# A nanobody against HxsD, one mutation at a time

The starting design was a 122-residue nanobody modeled against HxsD, a His-Xaa-Ser system protein from Pseudomonas.

Target sequence: MVWTQIIVIDESAYPLNVAQKAAYALAATVSILITRQDGCLHLTVTPADLRIDAPHLSESQARVLITRSLNDFALRQQIQLETSGLRELLAGVALREAGV

Starting nanobody: QVQLQESGGGLVQAGGSLRLSCAASGTKLSRYWNGWYRQAPGKEREFVATISTSGSTSYADSVKGRFTISRDNAKNTVYLQMNSLKPEDTAVYYCAVLGIITGPGSPEDNYWGQGTQVTVSS

Computed backbone of the complex, before any changes:
Amino acid sequence: MVWTQIIVIDESAYPLNVAQKAAYALAATVSILITRQDGCLHLTVTPADLRIDAPHLSESQARVLITRSLNDFALRQQIQLETSGLRELLAGVALREAGV
Amino acid sequence: QVQLQESGGGLVQAGGSLRLSCAASGTKLSRYWNGWYRQAPGKEREFVATISTSGSTSYADSVKGRFTISRDNAKNTVYLQMNSLKPEDTAVYYCAVLGIITGPGSPEDNYWGQGTQVTVSS
């Protein structure tokens, strides 16, 4: 007697690897199946523990938790992309200093 | 204001067929993903089928091969064709408009219809 919900997210905002990281981070709490359709990701969500006597997140609590995790990993990815040019520059400087 | 009205439910014998309809007002269904969910007595609501803006479909494992979701954009209506019905399909069926999450501050919830009863007798 467990809920099942679908969450549809825009892949340009939440790429597949972001959604996968969010799903893995929450695997003890919710089970998430991800399929790609039409520039969106279709997330099929159920509670991780299907036992009838186990405590369950409500459907709405799970949606909030998943959305928060998606936003966290999307921000982490954006920061990594924005700093990648600087990291490449610093790596080049370190190589020149080693060769001097 | 978005309003969804389901119809086409009823009593049917096992092995029979029904076609559910969901007429929408206050929005165009083609702008959104649409879906069907169901809730049996004493159970939580479960996903049945979705249709994307381009018409791509997805189904719960329990209904694959028996149920078909479709949309008629001219009539602003989404359908669920249910074939080979089983007593386990007995539930209230809900039409939904699924929000697409595009970032922080996107709407979190779906819009729901009132539901239509489907009863499958053995």

The binder's CDR3 loop lay along a target strand running from Gln5 to Asp10 and reached over to a helix carrying Arg63 and Asn71. Its CDR2 loop faced the target's Asp38 and His42, while Trp33 of CDR1 rested on target Val8, Gln37, Cys40 and His42. Framework residues met the target's N-terminal stretch. Numbering is sequential along each chain and follows no antibody scheme.

Every structure and every effect on binding here was computed, and none has been tested experimentally. Each round made one mutation in the working design, the best binder up to that point.

## CDR3 between strand and helix

Round 1 tried Asn110Trp in CDR3. Carrying it, the binder formed a far weaker predicted interaction than the starting design. Asn110 had only grazed the target's Arg63, and with tryptophan there the binder could not be placed reliably. A light contact need not mean spare room, and the large ring may not have fitted between loop and target.

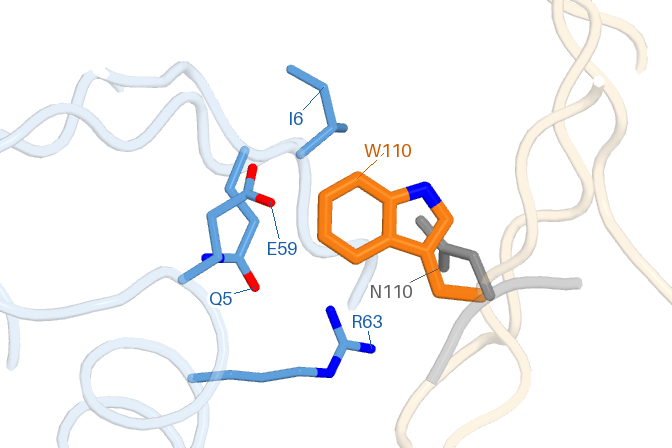
Asn110Trp near target Gln5, Ile6, Glu59 and Arg63, with the old side chain in gray, the new one in orange and target residues in blue. Throughout, dashed lines are the polar contacts of just the one model drawn; the description keeps to bonds found in a majority of the models.

Round 2 assessed Ile101Leu, also in CDR3: essentially no change in predicted affinity. Ile101 had made backbone hydrogen bonds with the target's Val8 and Asp10, as neighboring strands do in a sheet, while its side chain lay against Ile9 and Tyr14. Leucine kept all of this and also reached target Ile7. An equally large, greasy side chain apparently did the same job, and the working design kept isoleucine.

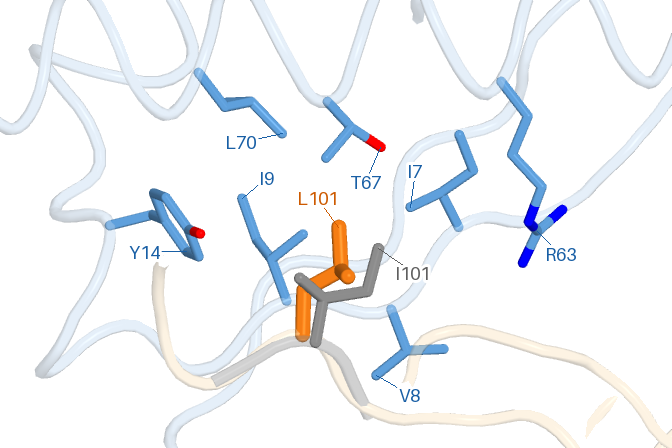
Ile101Leu among target residues including Ile7, Val8, Ile9 and Tyr14.

In round 3, according to the model, Ile101Thr decreased binding sharply. No dependable pose emerged. Threonine is branched like isoleucine and has the same backbone, but it is shorter and carries a hydroxyl. Together with the leucine result, this suggested that the strand pairing needed support from a sizable hydrophobic side chain against the target's Ile9 and Tyr14.

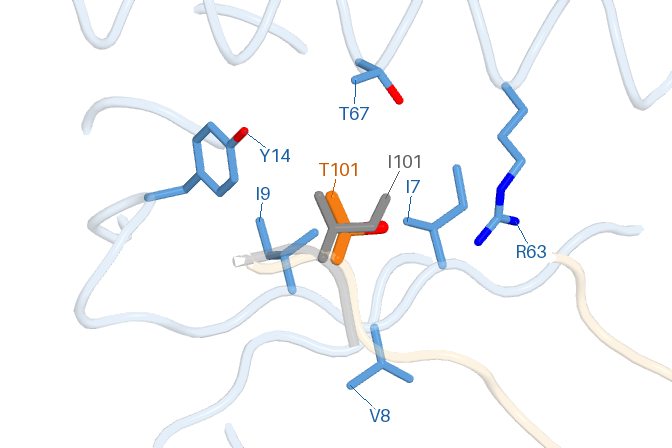
Ile101Thr beside the target's Ile7, Val8, Ile9 and Tyr14.

## Around the target's Asp38 and Asp10

The Ser54Glu variant of round 4 was predicted to bind about as well as the working design. Ser54, in CDR2, had hydrogen-bonded to the target's Asp38. Glutamate leaned on that residue instead, bringing negative charges close together. That is usually unfavorable, and the contacts did not explain why it cost so little. Serine stayed.

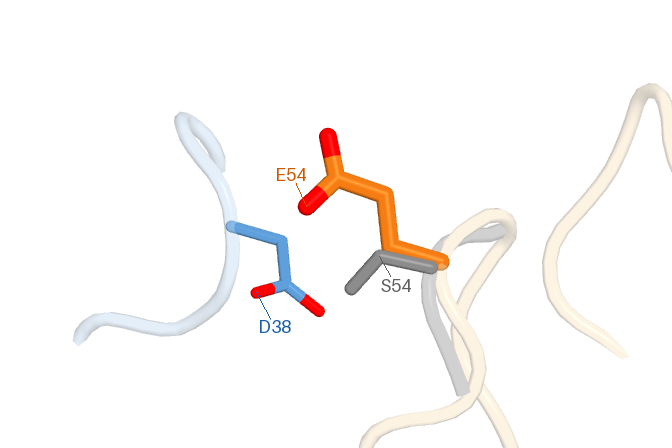
Ser54Glu next to the target's Asp38.

In round 5's Thr102Leu variant, the modeled bond with the target was far weaker than in the working design. Thr102, in CDR3, had sat against the target's Asp10, and the leucine version found no convincing placement. A larger, purely hydrocarbon side chain was probably a poor neighbor for a charged group that favors water or polar partners.

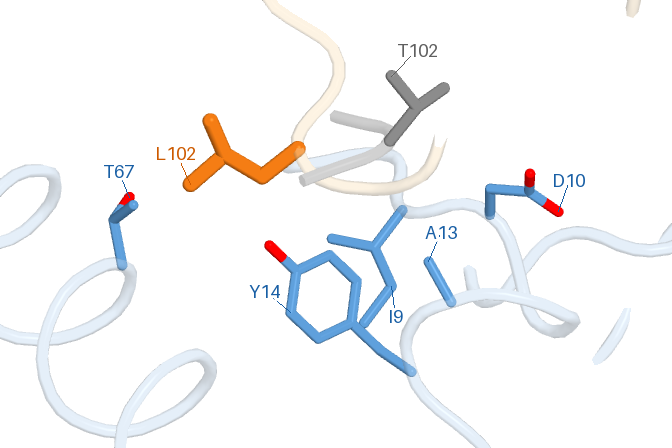
Thr102Leu laid onto the earlier design's pose, near target Ile9, Asp10, Ala13 and Tyr14.

What Ser52Phe did in round 6, basically, was slash predicted binding. Ser52 of CDR2 had offered a hydrogen bond to the target's Asp38, and with phenylalanine the complex could not be modeled with confidence. The mutation removed a hydroxyl and added a bulky ring, so the lost bond, crowding or both could have been responsible.

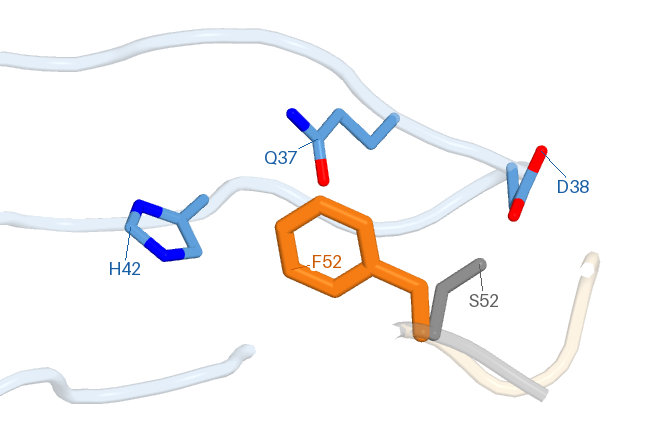
Ser52Phe laid onto the earlier design's pose, with target Gln37, Asp38 and His42.

## The middle of CDR3

With Ile100Gln in round 7, the binder's computed hold on the target was far weaker than the working design's. Ile100 had nestled against target Val8, Ile9, Asp10 and Cys40, whereas glutamine retained only Val8. Elsewhere, binder Arg45 lost its backbone hydrogen bond with target Thr4, and the backbone of binder Gly99 gained one to target Arg63. The likely problem was a flexible, polar side chain on a largely nonpolar patch.

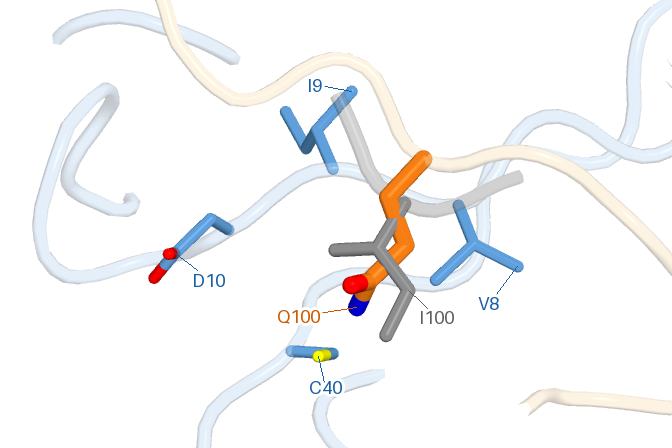
Ile100Gln with the target's Val8, Ile9, Asp10 and Cys40.

Round 8 evaluated Pro104Gly: a large loss in predicted affinity. Pro104 had rested on Asn71 of the target helix, and the glycine variant had no trustworthy pose. Proline restricts the backbone while glycine frees it, so the mutation may have cost the loop its shape along with that contact.

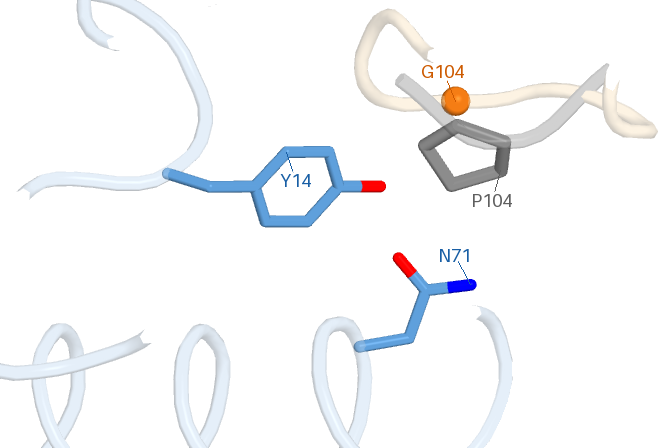
Pro104Gly near the target's Tyr14 and Asn71.

The model indicated in round 9 that Thr102Pro greatly decreased binding. Where threonine had touched target Asp10, proline lay against Ala13 and Tyr14. Binder Gly103 lost its backbone hydrogen bond to target Tyr14, binder Pro104 left target Asn71, and binder Arg45 let go of target Thr4. A new hydrogen bond from the backbone of binder Pro107 to target Arg63 did not make up the difference. Proline seemed to have bent the loop away from its earlier fit.

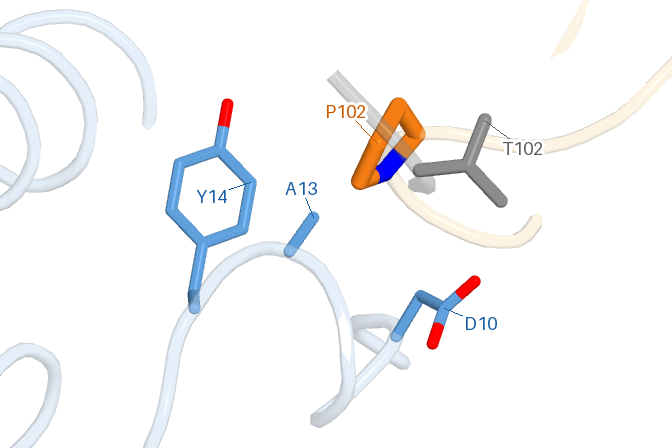
Thr102Pro with the target's Asp10, Ala13 and Tyr14.

Round 10's Thr102Ser variant was much the same as the working design in predicted binding, and was not kept. Serine preserved the contact with target Asp10, and a salt bridge appeared between binder Arg45 and target Glu59. Set beside leucine and proline, this suggested that position 102 suited a small side chain with a hydroxyl, and that threonine's methyl group was dispensable.

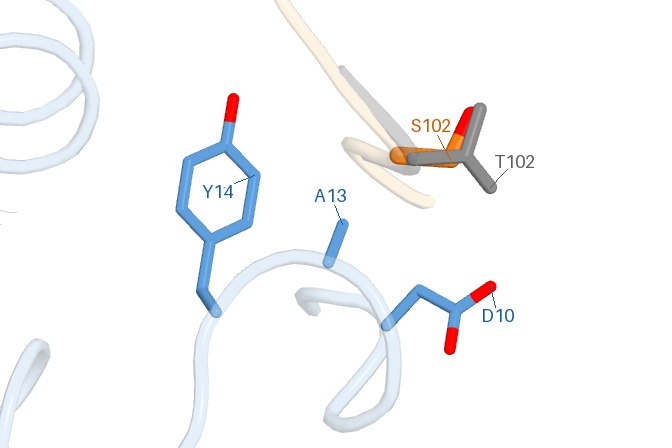
Thr102Ser with the target's Asp10, Ala13 and Tyr14.

## Across the target's strands

In the Ser58Asn variant of round 11, the predicted bond with the target was stronger, and this became the working design. Ser58, in CDR2, had only brushed the target's Gln37 and His42. Asparagine hydrogen-bonded to Gln37 and settled against His42, plausibly because its longer polar side chain spanned a gap that serine could not. The salt bridge from binder Arg45 to target Glu59 also appeared, though it had brought no evident benefit in round 10.

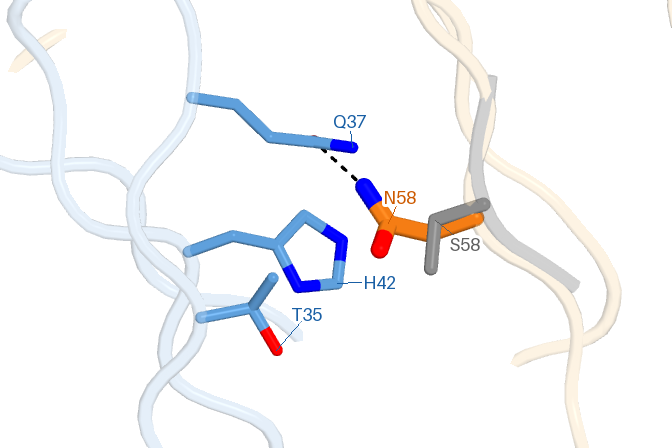
Ser58Asn facing the target's Thr35, Gln37 and His42.

Round 12 returned to Ile101Leu, now alongside Asn58, and it basically left predicted binding as it was. Leucine preserved the backbone bonds to target Val8 and Asp10 and the contacts with Ile9 and Tyr14, this time also touching Thr67 on the target helix. The two hydrophobic residues again looked interchangeable, and isoleucine stayed.

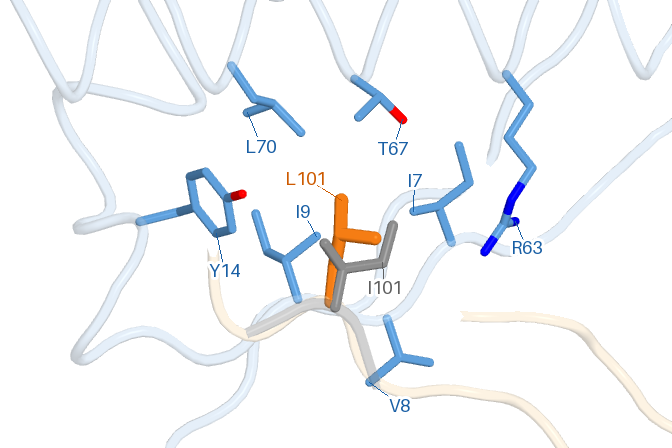
Ile101Leu among target residues including Val8, Ile9, Tyr14 and Thr67.

## Positions around the three loops

Carrying Leu29Ser in round 13, the binder roughly matched the working design in modeled binding. Neither leucine nor serine at this CDR1 position made lasting contact with the target, which probably explained why so large a chemical change mattered so little. It was not carried forward.

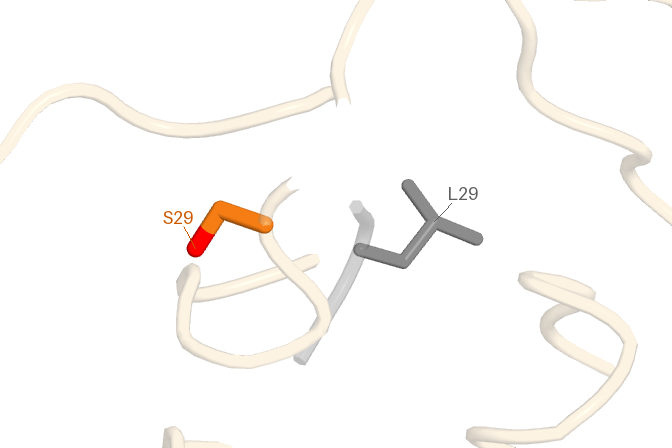
Leu29Ser, with the old binder laid onto the new pose and no target residue close enough to draw.

Round 14 weighed Gly99Leu in CDR3: no real change in computed affinity. Glycine had only skimmed the target's Val8, and leucine did no more. The added bulk apparently found neither an obstacle nor a useful surface, so the working design was unchanged.

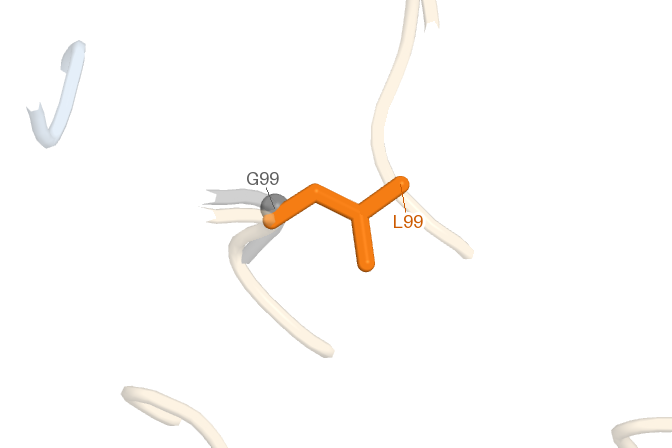
Gly99Leu, with no target residue near enough to show.

According to the model, round 15's Asn58Gly decreased binding. Without the asparagine side chain, this CDR2 position lost its hydrogen bond to target Gln37 and its contact with His42, leaving only a faint touch on Gln37. Framework contacts went too: binder Tyr37 with the backbone of target Ile6, binder Glu44 with target Trp3, and binder Arg45 with target Thr4. Both serine and glycine had now fared worse than asparagine, supporting the idea that reach mattered here. Asn58 stayed.

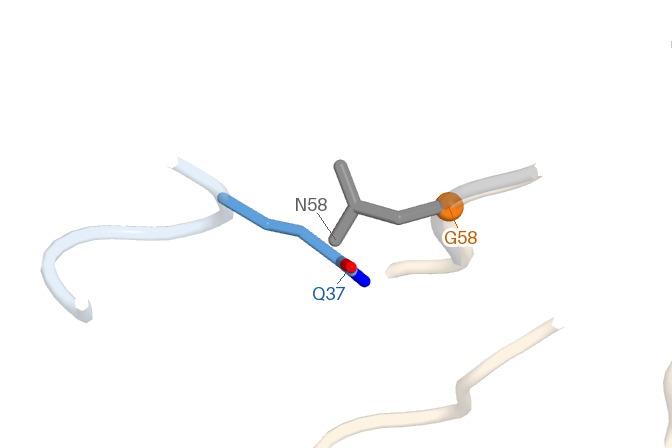
Asn58Gly near target Gln37, with the old binder laid onto the new pose.

The Gly103Pro variant of round 16 was predicted to be a far weaker binder than the working design. By this stage Gly103, in CDR3, made only glancing contact with the target's Tyr14 and Asn71, yet proline there left the binder without a reliable placement. Glycine can adopt backbone angles that proline cannot, and the loop may have needed them to turn.

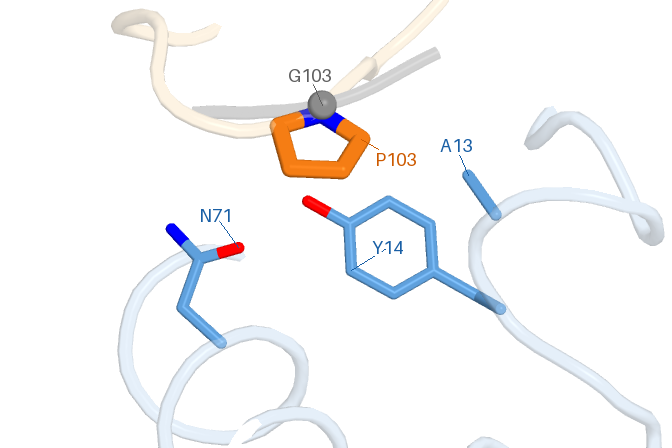
Gly103Pro near the target's Ala13, Tyr14 and Asn71.

In round 17's Gly99Pro variant, the modeled bond with the target was stronger than in the working design, and the mutation was kept. Like glycine, proline at this CDR3 position scarcely met target Val8, and the contact changes came elsewhere. Binder Tyr37 traded its hydrogen bond to the backbone of target Ile6 for a hydrogen bond and close contact with His42, and binder Thr50 gained a hydrogen bond to target Gln37. Since leucine had made no difference, proline probably acted by constraining the backbone and adjusting how the binder sat.

Binder Glu44 also lost target Trp3, and binder Arg45 lost target Thr4. The same framework losses had accompanied a predicted drop in round 15, so on their own they were a poor guide to the outcome.

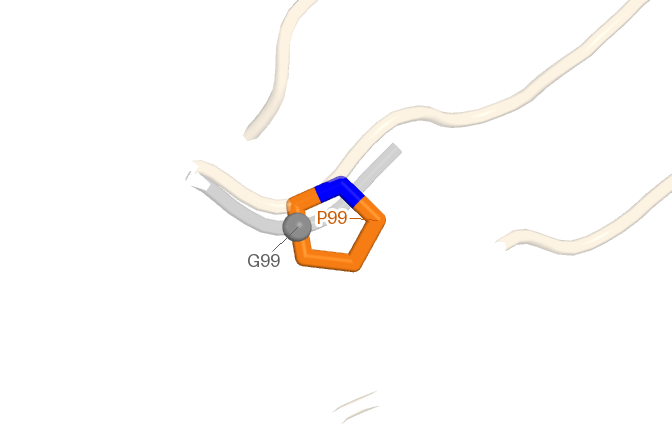
Gly99Pro, with no target residue close enough to draw.

## The whole interface

The best design overall carried Ser58Asn and Gly99Pro. It was predicted to bind far better than the starting design, although its modeled interface was only moderately confident.

Final nanobody: QVQLQESGGGLVQAGGSLRLSCAASGTKLSRYWNGWYRQAPGKEREFVATISTSGSTNYADSVKGRFTISRDNAKNTVYLQMNSLKPEDTAVYYCAVLPIITGPGSPEDNYWGQGTQVTVSS

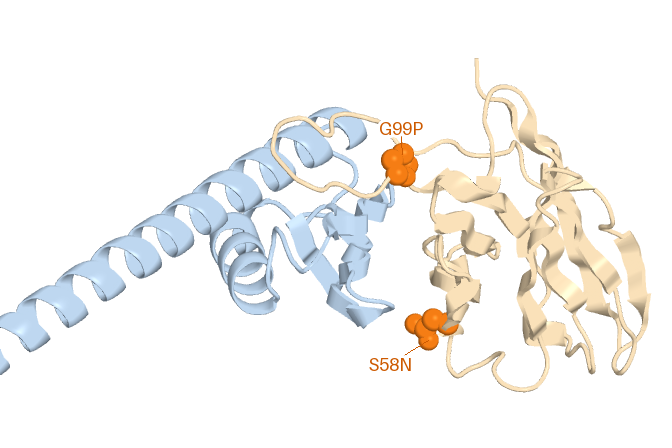
The final complex, with the target in pale blue, the binder in pale orange and the side chains of Ser58Asn and Gly99Pro as orange spheres.

Against HxsD, the predictions favored a CDR3 that paired its backbone with the target's Val8 and Asp10 and covered that strand with hydrophobic side chains. Binder Leu98, Ile100 and Ile101 supplied them, with leucine serving equally well at 101. Position 102, beside target Asp10, did best with threonine or serine. Loop shape appeared to matter too, favoring proline at 99 and 104 and glycine at 103. Further along the final loop, binder Glu108 and Asp109 engaged target Arg63, and binder Asn110 hydrogen-bonded to target Gln5 and the backbone of Ile6.

Around the target's Gln37, Asp38 and His42, the favored design used compact polar CDR2 residues, flanked by the binder's aromatic Trp33 and Tyr37, which were never mutated. Serine suited position 52, while 54 also tolerated glutamate. Asparagine was the best residue tried at 58, although in the final model it simply rested against target Gln37, with binder Thr50 and Ser56 supplying the hydrogen bonding.

The changes to avoid, by these predictions, were polar replacements at binder positions 100 and 101, bulky hydrophobic ones at 52, 102 and 110, proline at 102 or 103, and glycine at 58 or 104.